Side-chain replacements in a nanobody against isonitrile hydratase

The target is a bacterial isonitrile hydratase: MRIAFLLFPALTQLDLTGPAQVLARLGGDARLDLVWRSLDPVMTDAGFAILPTATFDDVKAADLLCIPGGIGVNAVIADDDAMTWVERVGTDASWVTSVCTGSLILGAAGLLRGHRATSHWAWREMLPLFGAIPTAERVVVDRNRVTGGGVTAGIDFALSLTALLRGEDHARAVQLSMEYDPAPPFDAGSPSRAGKALVADFQARMARLAPGREEELRALASKRGFAAL

The starting nanobody, numbered sequentially along its chain, is: QVQLQESGGGLVQPGGSLRLSCTASESGVKFKYAGWYRQISGKERELVARIISSSGSSDYSDSVKGRFTITRDNTKNTVYLQMNSLKRGDTAVYYCNAILSEDYINFMIWGQGTQVTVSS

Predicted structure:
């Protein structure tokens, strides 16, 4: 079983490394590839790099595709080579998956049309641009599309996917092996729990520091032939 | 809004030198990543040089190794590209790209570009 993660500049590294740590424990013949256009280091949003294990030319098909998210998502959607790879691999994959805003890349590749899907809470309502049905759940399974919410949801997502691939007993063993029993010290992990003031502050900062990301995404969707919403 | 302000471009003869600067417009942001890219007319944008660690380790395209040096000055919130032994093939628009942080928010931004022309 070949598991292919798209690795791209400015991804949120935990969207990849969280699920990868879980899926590295699938056992059997499962193997993970971190795929980019070259084997040169790829800088993450955390200020350190990850080395790809394979290139687009090395990996022409996969059994499971997983797309992480991050501030580099719009750049990937604008990258014809990356999108051609995502479309090709995703069309033939047994499982088409994402974490965080990676679902926007899947959507732009035409892989979520008519599917229930989720994303990071701040971007979930953009999924209809690509014909996806936004669903406010931490992990959404719709046929062979499995999408996780923001960042840390990638661990929950990968455990659910492990149960689908290897059965619940294996998934519970992996969960125990990782000591995945979260006890967060605060209750601000979602908009409804964080409160309106913190959500508004987060949104205002994003609009000031990264203006035009939504408008850019809409333009990219239009350029790829999706209807305006 | 935060901007990257590039400067230092211009016209230079083959064998000459230029120093490009890329400055974040607000003092409250820090560079997480910075790199210089160039676009030669009729070609796709390509990496020139980048800083790949907090300690300042650097990566260079083969075409500029030994001639170009990227450095960062955190006190001036600026990244530099020192370009020595310039060749006609170095003629391009040079862009700064950065991942910046303000507290817990990370964001990516491109500069507007500065023209470098190497000709006699």
């Amino acid at each position: 079983m070949r598991i292919a993660f798209l690795l791209f500049p400015a991804l949120t590294q935990l969207d990849l490394t969280g699920p990868a740590q879980v899926l590295a424990r699938l056992g059997g013949d499962a193997r993970l590839d971190l795929v980019w256009r070259s084997l040169d280091p790829v800088m993450t949003d955390a200020g350190f790099a990850i080395l790809p294990t394979a290139t687009f030319d090395d990996v022409k098909a996969a059994d499971l595709l997983c797309i992480p998210g991050g501030i580099g998502v719009n750049a990937v959607i604008a990258d014809d080579d990356a999108m051609t790879w995502v479309e090709r691999v995703g069309t033939d994959a047994s499982w088409v998956t994402s974490v965080c805003t990676g679902s926007l890349i899947l959507g732009a590749a035409g892989l979520l049309r008519g599917h229930r899907a989720t994303s990071h809470w701040a971007w979930r309502e953009m999924l209809p641009l690509f014909g996806a049905i936004p669903t406010a759940e931490r992990v959404v399974v719709d046929r062979n599309r499995v999408t996780g919410g923001g960042v840390t949801a990638g661990i929950d997502f990968a455990l659910s996917l492990t149960a689908l691939l290897r059965g619940e007993d294996h998934a519970r063993a992996v969960q125990l092996s990782m000591e995945y029993d979260p006890a967060p010290p605060f209750d601000a992990g979602s908009p409804s729990r964080a409160g309106k003031a913190l959500v508004a502050d987060f949104q205002a900062r994003m609009a000031r520091l990264a203006p035009g990301r939504e408008e850019e995404l809409r333009a990219l969707a239009s350029k790829r032939g999706f209807a305006a919403l | 809004q935060v901007q990257l302000q590039e400067s230092g471009g211009g016209l230079v003869q083959p064998g000459g030198s230029l120093r490009l600067s890329c400055t974040a417009s607000e003092s409250g942001v820090k560079f997480k990543y910075a790199g210089w890219y160039r676009q030669i007319s009729g070609k796709e944008r390509e990496l020139v040089a980048r800083i790949i660690s907090s300690s300042g380790s650097s990566d260079y395209s083969d075409s500029v190794k030994g001639r170009f040096t990227i450095t960062r000055d955190n006190t001036k919130n600026t990244v530099y590209l020192q370009m020595n032994s310039l060749k006609r093939g170095d003629t391009a628009v040079y862009y700064c790209n950065a991942i910046l942080s303000e507290d817990y928010i990370n964001f990516m931004i491109w500069g507007q570009g500065t023209q470098v022309t190497v000709s006699s």

All structures and changes in binding described here are computed predictions, not measurements.

Carrying Y33N, the binder is predicted to attach to the target about as firmly as before. Tyrosine and asparagine at this CDR1 position both rest against target Met43, so the aromatic ring appears dispensable. The starting design remains the current lead.

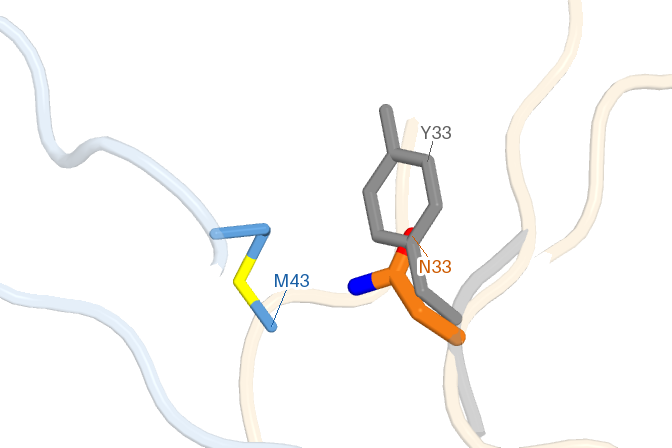
Y33N beside target Met43, with the old side chain gray, the new one orange and the target blue. Each close-up shows one of several predicted models, with close polar atoms joined by dashes; a bond that most other predictions lack is treated as absent in the text.

For the candidate with K32V and N106K, the prediction is better binding, and it becomes the current lead. Binder residue 32 still only grazes the target around Ala46 and Gly47, while Lys106 in CDR3 keeps asparagine's hydrogen bond to the backbone of target Asp45. Binder Tyr104 loses its hydrogen bond to target Asp201. These contacts do not explain the gain.

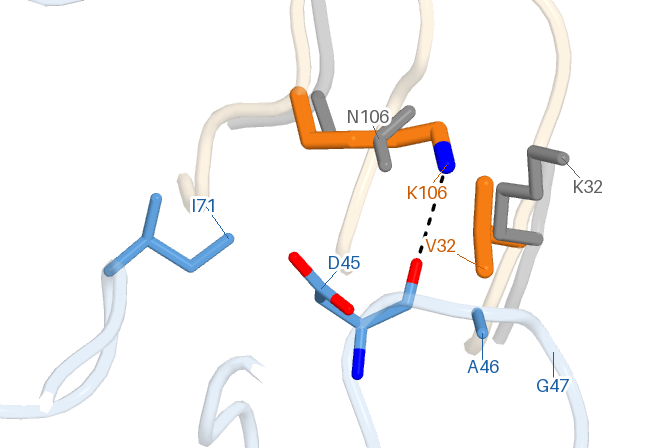
N106K and K32V with target Asp45, Ala46, Gly47 and Ile71.

Next comes Y33N together with D103S: predicted binding improves, and both are carried forward. Binder Asn33 stays against target Met43. In CDR3, Ser103 gives up aspartate's salt bridge to target Arg205, but neighboring Tyr104 regains its bond to target Asp201. Since Y33N alone was neutral earlier, serine may help the loop settle, although its effect is not isolated.

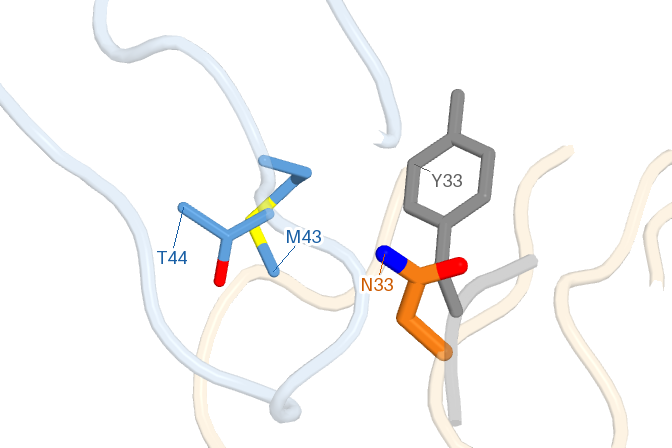
Y33N with target Met43 and Thr44.

Applied to the current lead, V32Y and I105L are predicted to be strongly detrimental. Binder Tyr32 gains hydrogen bonds to the backbone of target Ala46 and Gly47. In CDR3, Leu105 covers the same helical patch as isoleucine: target Phe202, Arg205, Met206 and Leu209. However, binder Asn33 loses its packing on Met43 and binder Lys106 its bond to Asp45, suggesting that the new contacts displace useful ones.

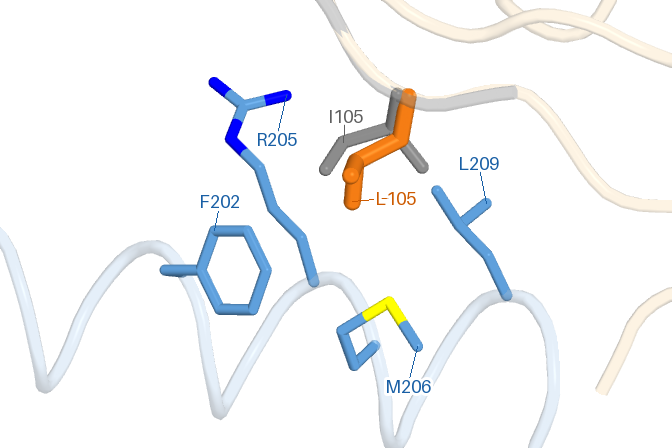
I105L with target Phe202, Arg205, Met206 and Leu209.

With A34I, R50W and I105F, the binder is expected to attach more firmly, and this candidate becomes the current lead. Its Ile34 makes no lasting target contact. In CDR2, Trp50 trades a hydrogen bond to the backbone of target Pro41 for packing on Pro41 and Met43, while binder Phe105 occupies the helical patch. Both rings plausibly suit these largely nonpolar surfaces. Framework Glu44 now reaches target Asp79 and Asp80, and binder Glu26 loses its salt bridge to target Arg208.

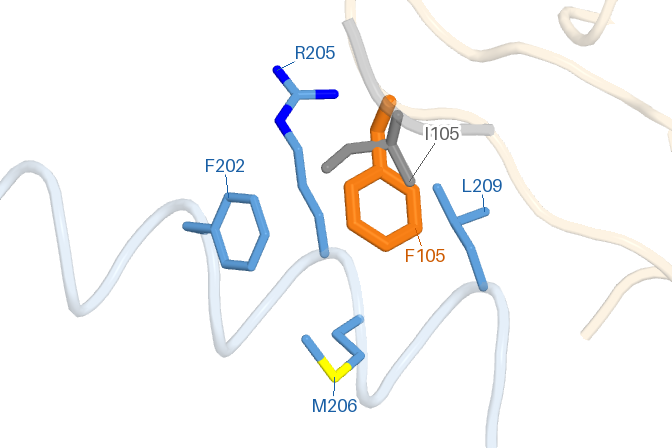
I105F with target Phe202, Arg205, Met206 and Leu209.

For the candidate with V32P, Y104F and F107N, modelled binding is far worse, and no reliable placement on the target emerges. In the current lead, Tyr104 hydrogen-bonds to target Asp201 and Arg205, and Phe107 lies against target Leu209. Removing the hydroxyl of one and the ring of the other may undermine CDR3, while proline may distort CDR1.

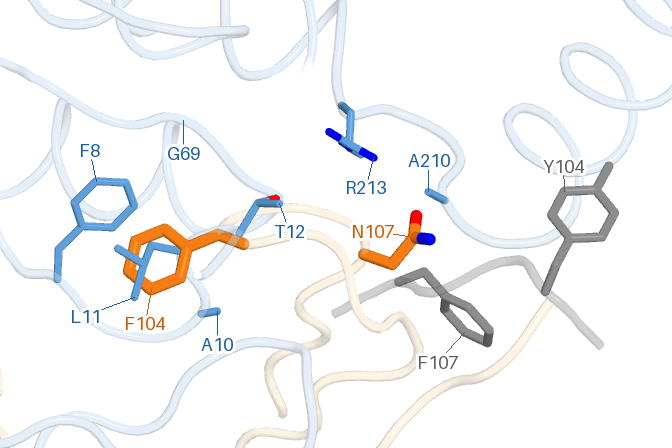
Y104F and F107N laid onto the earlier design's pose, near target Phe8, Ala10, Ala210 and Arg213.

The next pair is F105Y and F107G: predicted binding falls sharply. The bound arrangement is too uncertain to assign new contacts. Glycine removes the ring that meets target Leu209 and may loosen CDR3, while tyrosine adds a polar group to a residue that faced a mostly nonpolar patch.

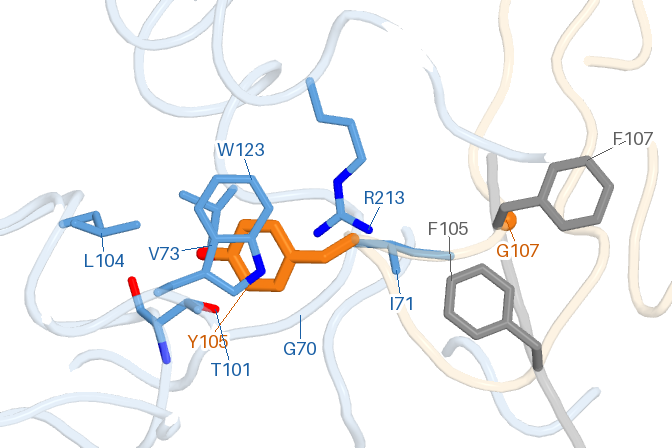
F105Y and F107G laid onto the earlier design's pose, near target Ile71, Val73, Trp123 and Arg213.

Introduced together, F105K and F107N are predicted to be highly detrimental, again leaving the binder without a dependable position. Both phenylalanines that touch target Leu209 become polar residues, which would be expected to cover that hydrophobic surface poorly.

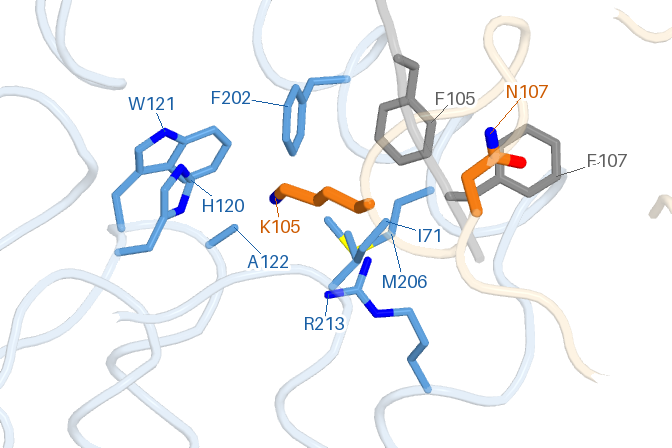
F105K and F107N laid onto the earlier design's pose, near target Ile71, Phe202 and Met206.

Carrying D59E and F105K, the binder is predicted to attach far less firmly, and its placement is unresolved. Asp59 in CDR2 only brushes target Pro41, whereas binder Phe105 sits on the helical patch. A charge on that patch is the likelier cause, though the pair does not separate the two effects.

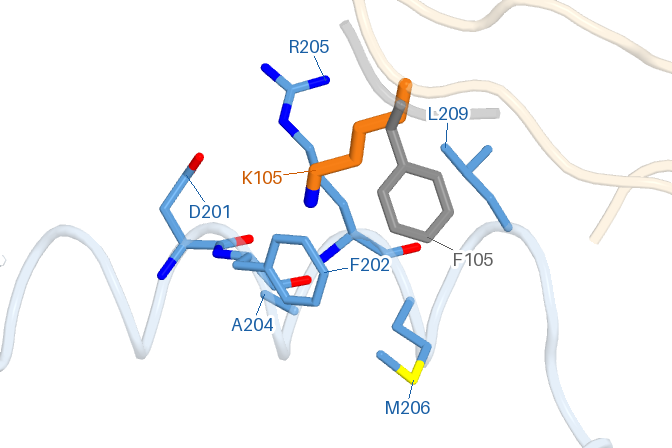
F105K laid onto the earlier design's pose, near target Phe202, Arg205, Met206 and Leu209.

For the S54Y and Y104I candidate, the prediction is weaker binding. Position 54 in CDR2 has no stable target contact either way. Binder Ile104 touches target Phe202 but cannot form tyrosine's hydrogen bonds to Asp201 and Arg205, and binder Glu102 loses a salt bridge to Arg205. The lost polar contacts probably outweigh the new packing.

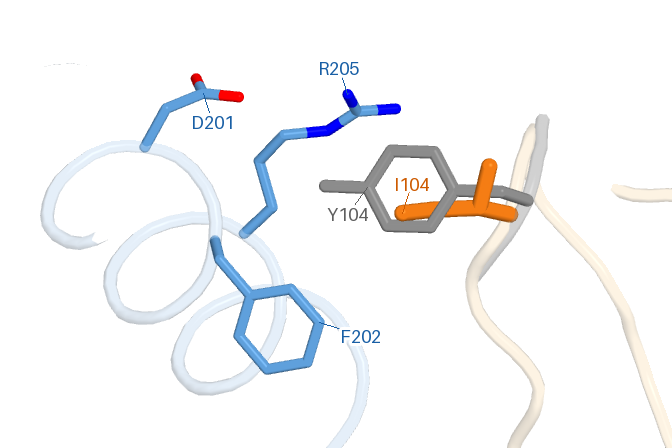
Y104I with target Asp201, Phe202 and Arg205.

N33M is considered on its own: predicted binding worsens. Methionine still meets target Met43, and binder Tyr104 gains packing on target Phe202, but framework Glu44 loses contacts with target Asp79, Asp80 and Asp81. The longer side chain may shift how the nanobody sits.

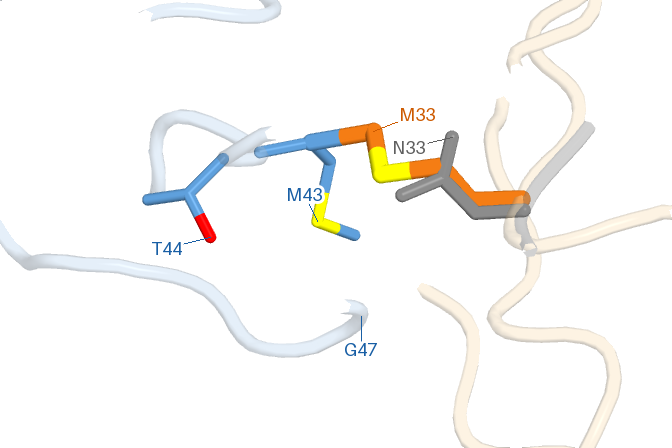
N33M with target Met43, Thr44 and Gly47.

Applied to the current lead, the reversions W50R and F105I are predicted to be detrimental. Binder Arg50 recovers its bond to the backbone of target Pro41 at the expense of tryptophan's packing, Ile105 stays on the helical patch, and framework Glu44 loses its contacts with target Asp79 and Asp80. With Ile34 unchanged in the binder, this supports a contribution from one or both rings.

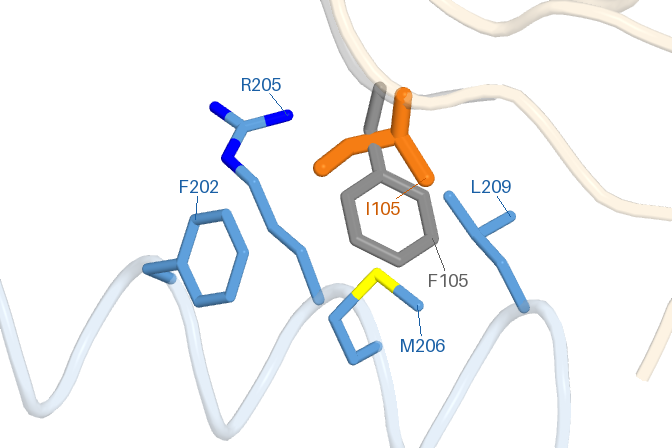
F105I with target Phe202, Arg205, Met206 and Leu209.

With D59E alone, the binder is expected to attach more firmly, making this the current lead. Like aspartate, its Glu59 only skims target Pro41, so local contacts do not account for the gain, though binder Tyr104 adds packing on target Phe202. The result points to F105K as the source of the earlier pair's loss.

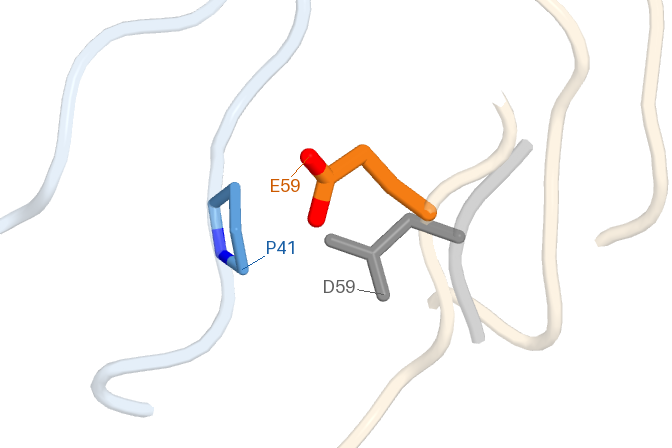
D59E with target Pro41.

For the candidate with N33D, F105Y and F107Y, computed binding is much worse, with no trustworthy bound structure. Each replacement adds a charge or hydroxyl where the binder met nonpolar target side chains, at Met43 or the helical patch. Burying such groups may be costly.

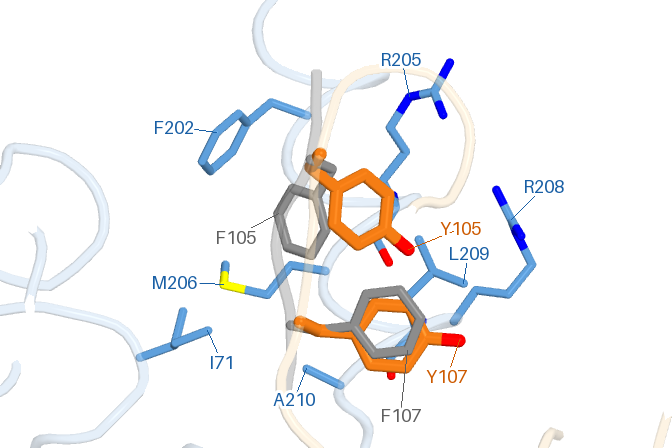
F105Y and F107Y laid onto the earlier design's pose, near target Ile71, Phe202, Met206 and Leu209.

When N33F is paired with F105Y, predicted binding drops steeply. Both residues keep their predecessors' target partners, but binder Trp50 loses its packing on target Pro41 and Val42. New contacts from binder Ile99 and Tyr104 evidently do not compensate. Crowding at position 33, the added hydroxyl at 105, or both could be responsible.

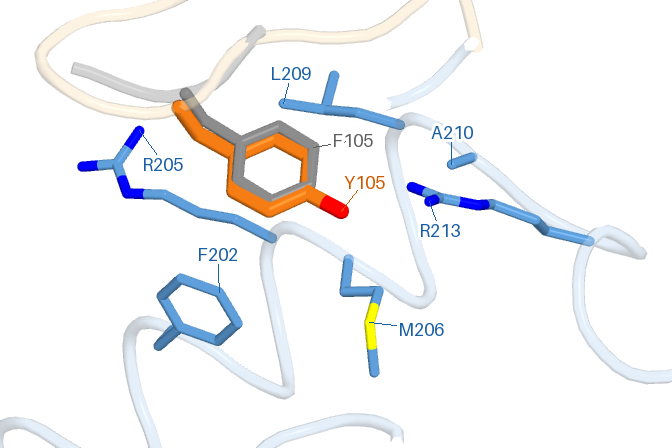
F105Y with target Phe202, Arg205, Met206 and Leu209.

Taken together, N33Y, E59D and F105I are predicted to be very unfavorable. Binder Tyr33 and Ile105 still reach target Met43 and the helical patch, respectively, but binder Asp59 has no persistent contact, and framework Glu44 loses packing on target Arg37 and Asp79. Undoing D59E probably explains part of the decline.

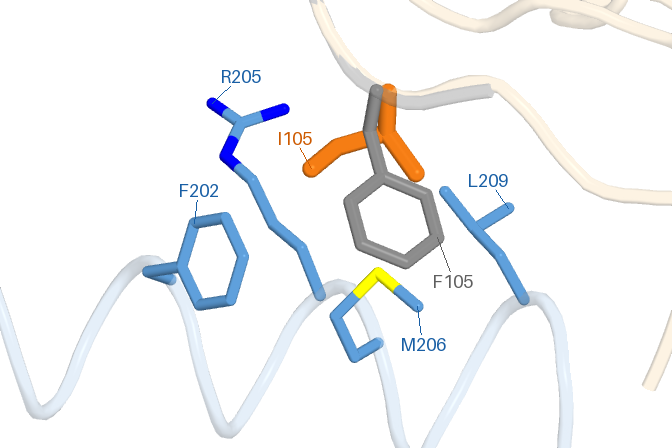
F105I with target Phe202, Arg205, Met206 and Leu209.

Carrying N33L, the binder is predicted to attach far less firmly. Leucine keeps the contact with target Met43 and binder Ile99 gains one with target Ile71. However, binder Trp50 comes away from target Pro41 and Val42, as does binder Met108 from target Ala10. Although tyrosine was tolerated at 33 in the starting design, residues bulkier and less polar than asparagine seem to disturb the interface that includes Trp50.

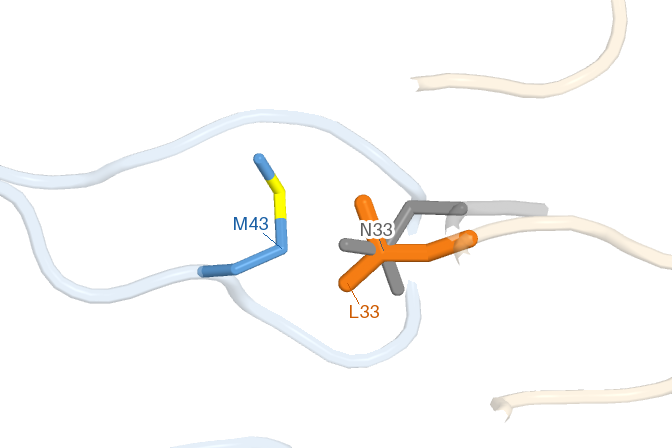
N33L with target Met43.

The best design overall is the lead established by D59E. It carries K32V, Y33N, A34I, R50W, D59E, D103S, I105F and N106K, and is predicted to bind far better than the starting nanobody, with a confidently modelled interface.

Its sequence is: QVQLQESGGGLVQPGGSLRLSCTASESGVKFVNIGWYRQISGKERELVAWIISSSGSSEYSDSVKGRFTITRDNTKNTVYLQMNSLKRGDTAVYYCNAILSESYFKFMIWGQGTQVTVSS

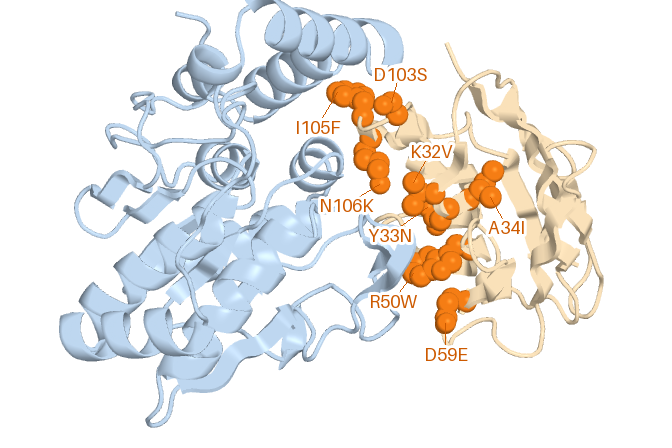
The final complex, with the target pale blue, the binder pale orange and side chains that differ from the start as orange spheres.

The predictions favor a binder that covers two largely nonpolar target surfaces with aromatic side chains. On the helical patch, they favor phenylalanine at binder position 105, with Phe107 retained against target Leu209, although 107 is never varied alone. Polar contacts border this patch: binder Tyr104 hydrogen-bonds to target Asp201 and Arg205, and binder Glu102 pairs with target Arg205 and Arg208. On the surface formed by target Pro41, Val42 and Met43, the favored binder residues are tryptophan at 50, a compact asparagine at 33 and glutamate at the peripheral position 59.

The predictions argue against methionine or leucine at 33 once Trp50 is present. On the less direct evidence of combined replacements, they also argue against a charge or hydroxyl at 105, glycine or polar residues at 107, and removal of the hydrogen-bonding tyrosine at 104.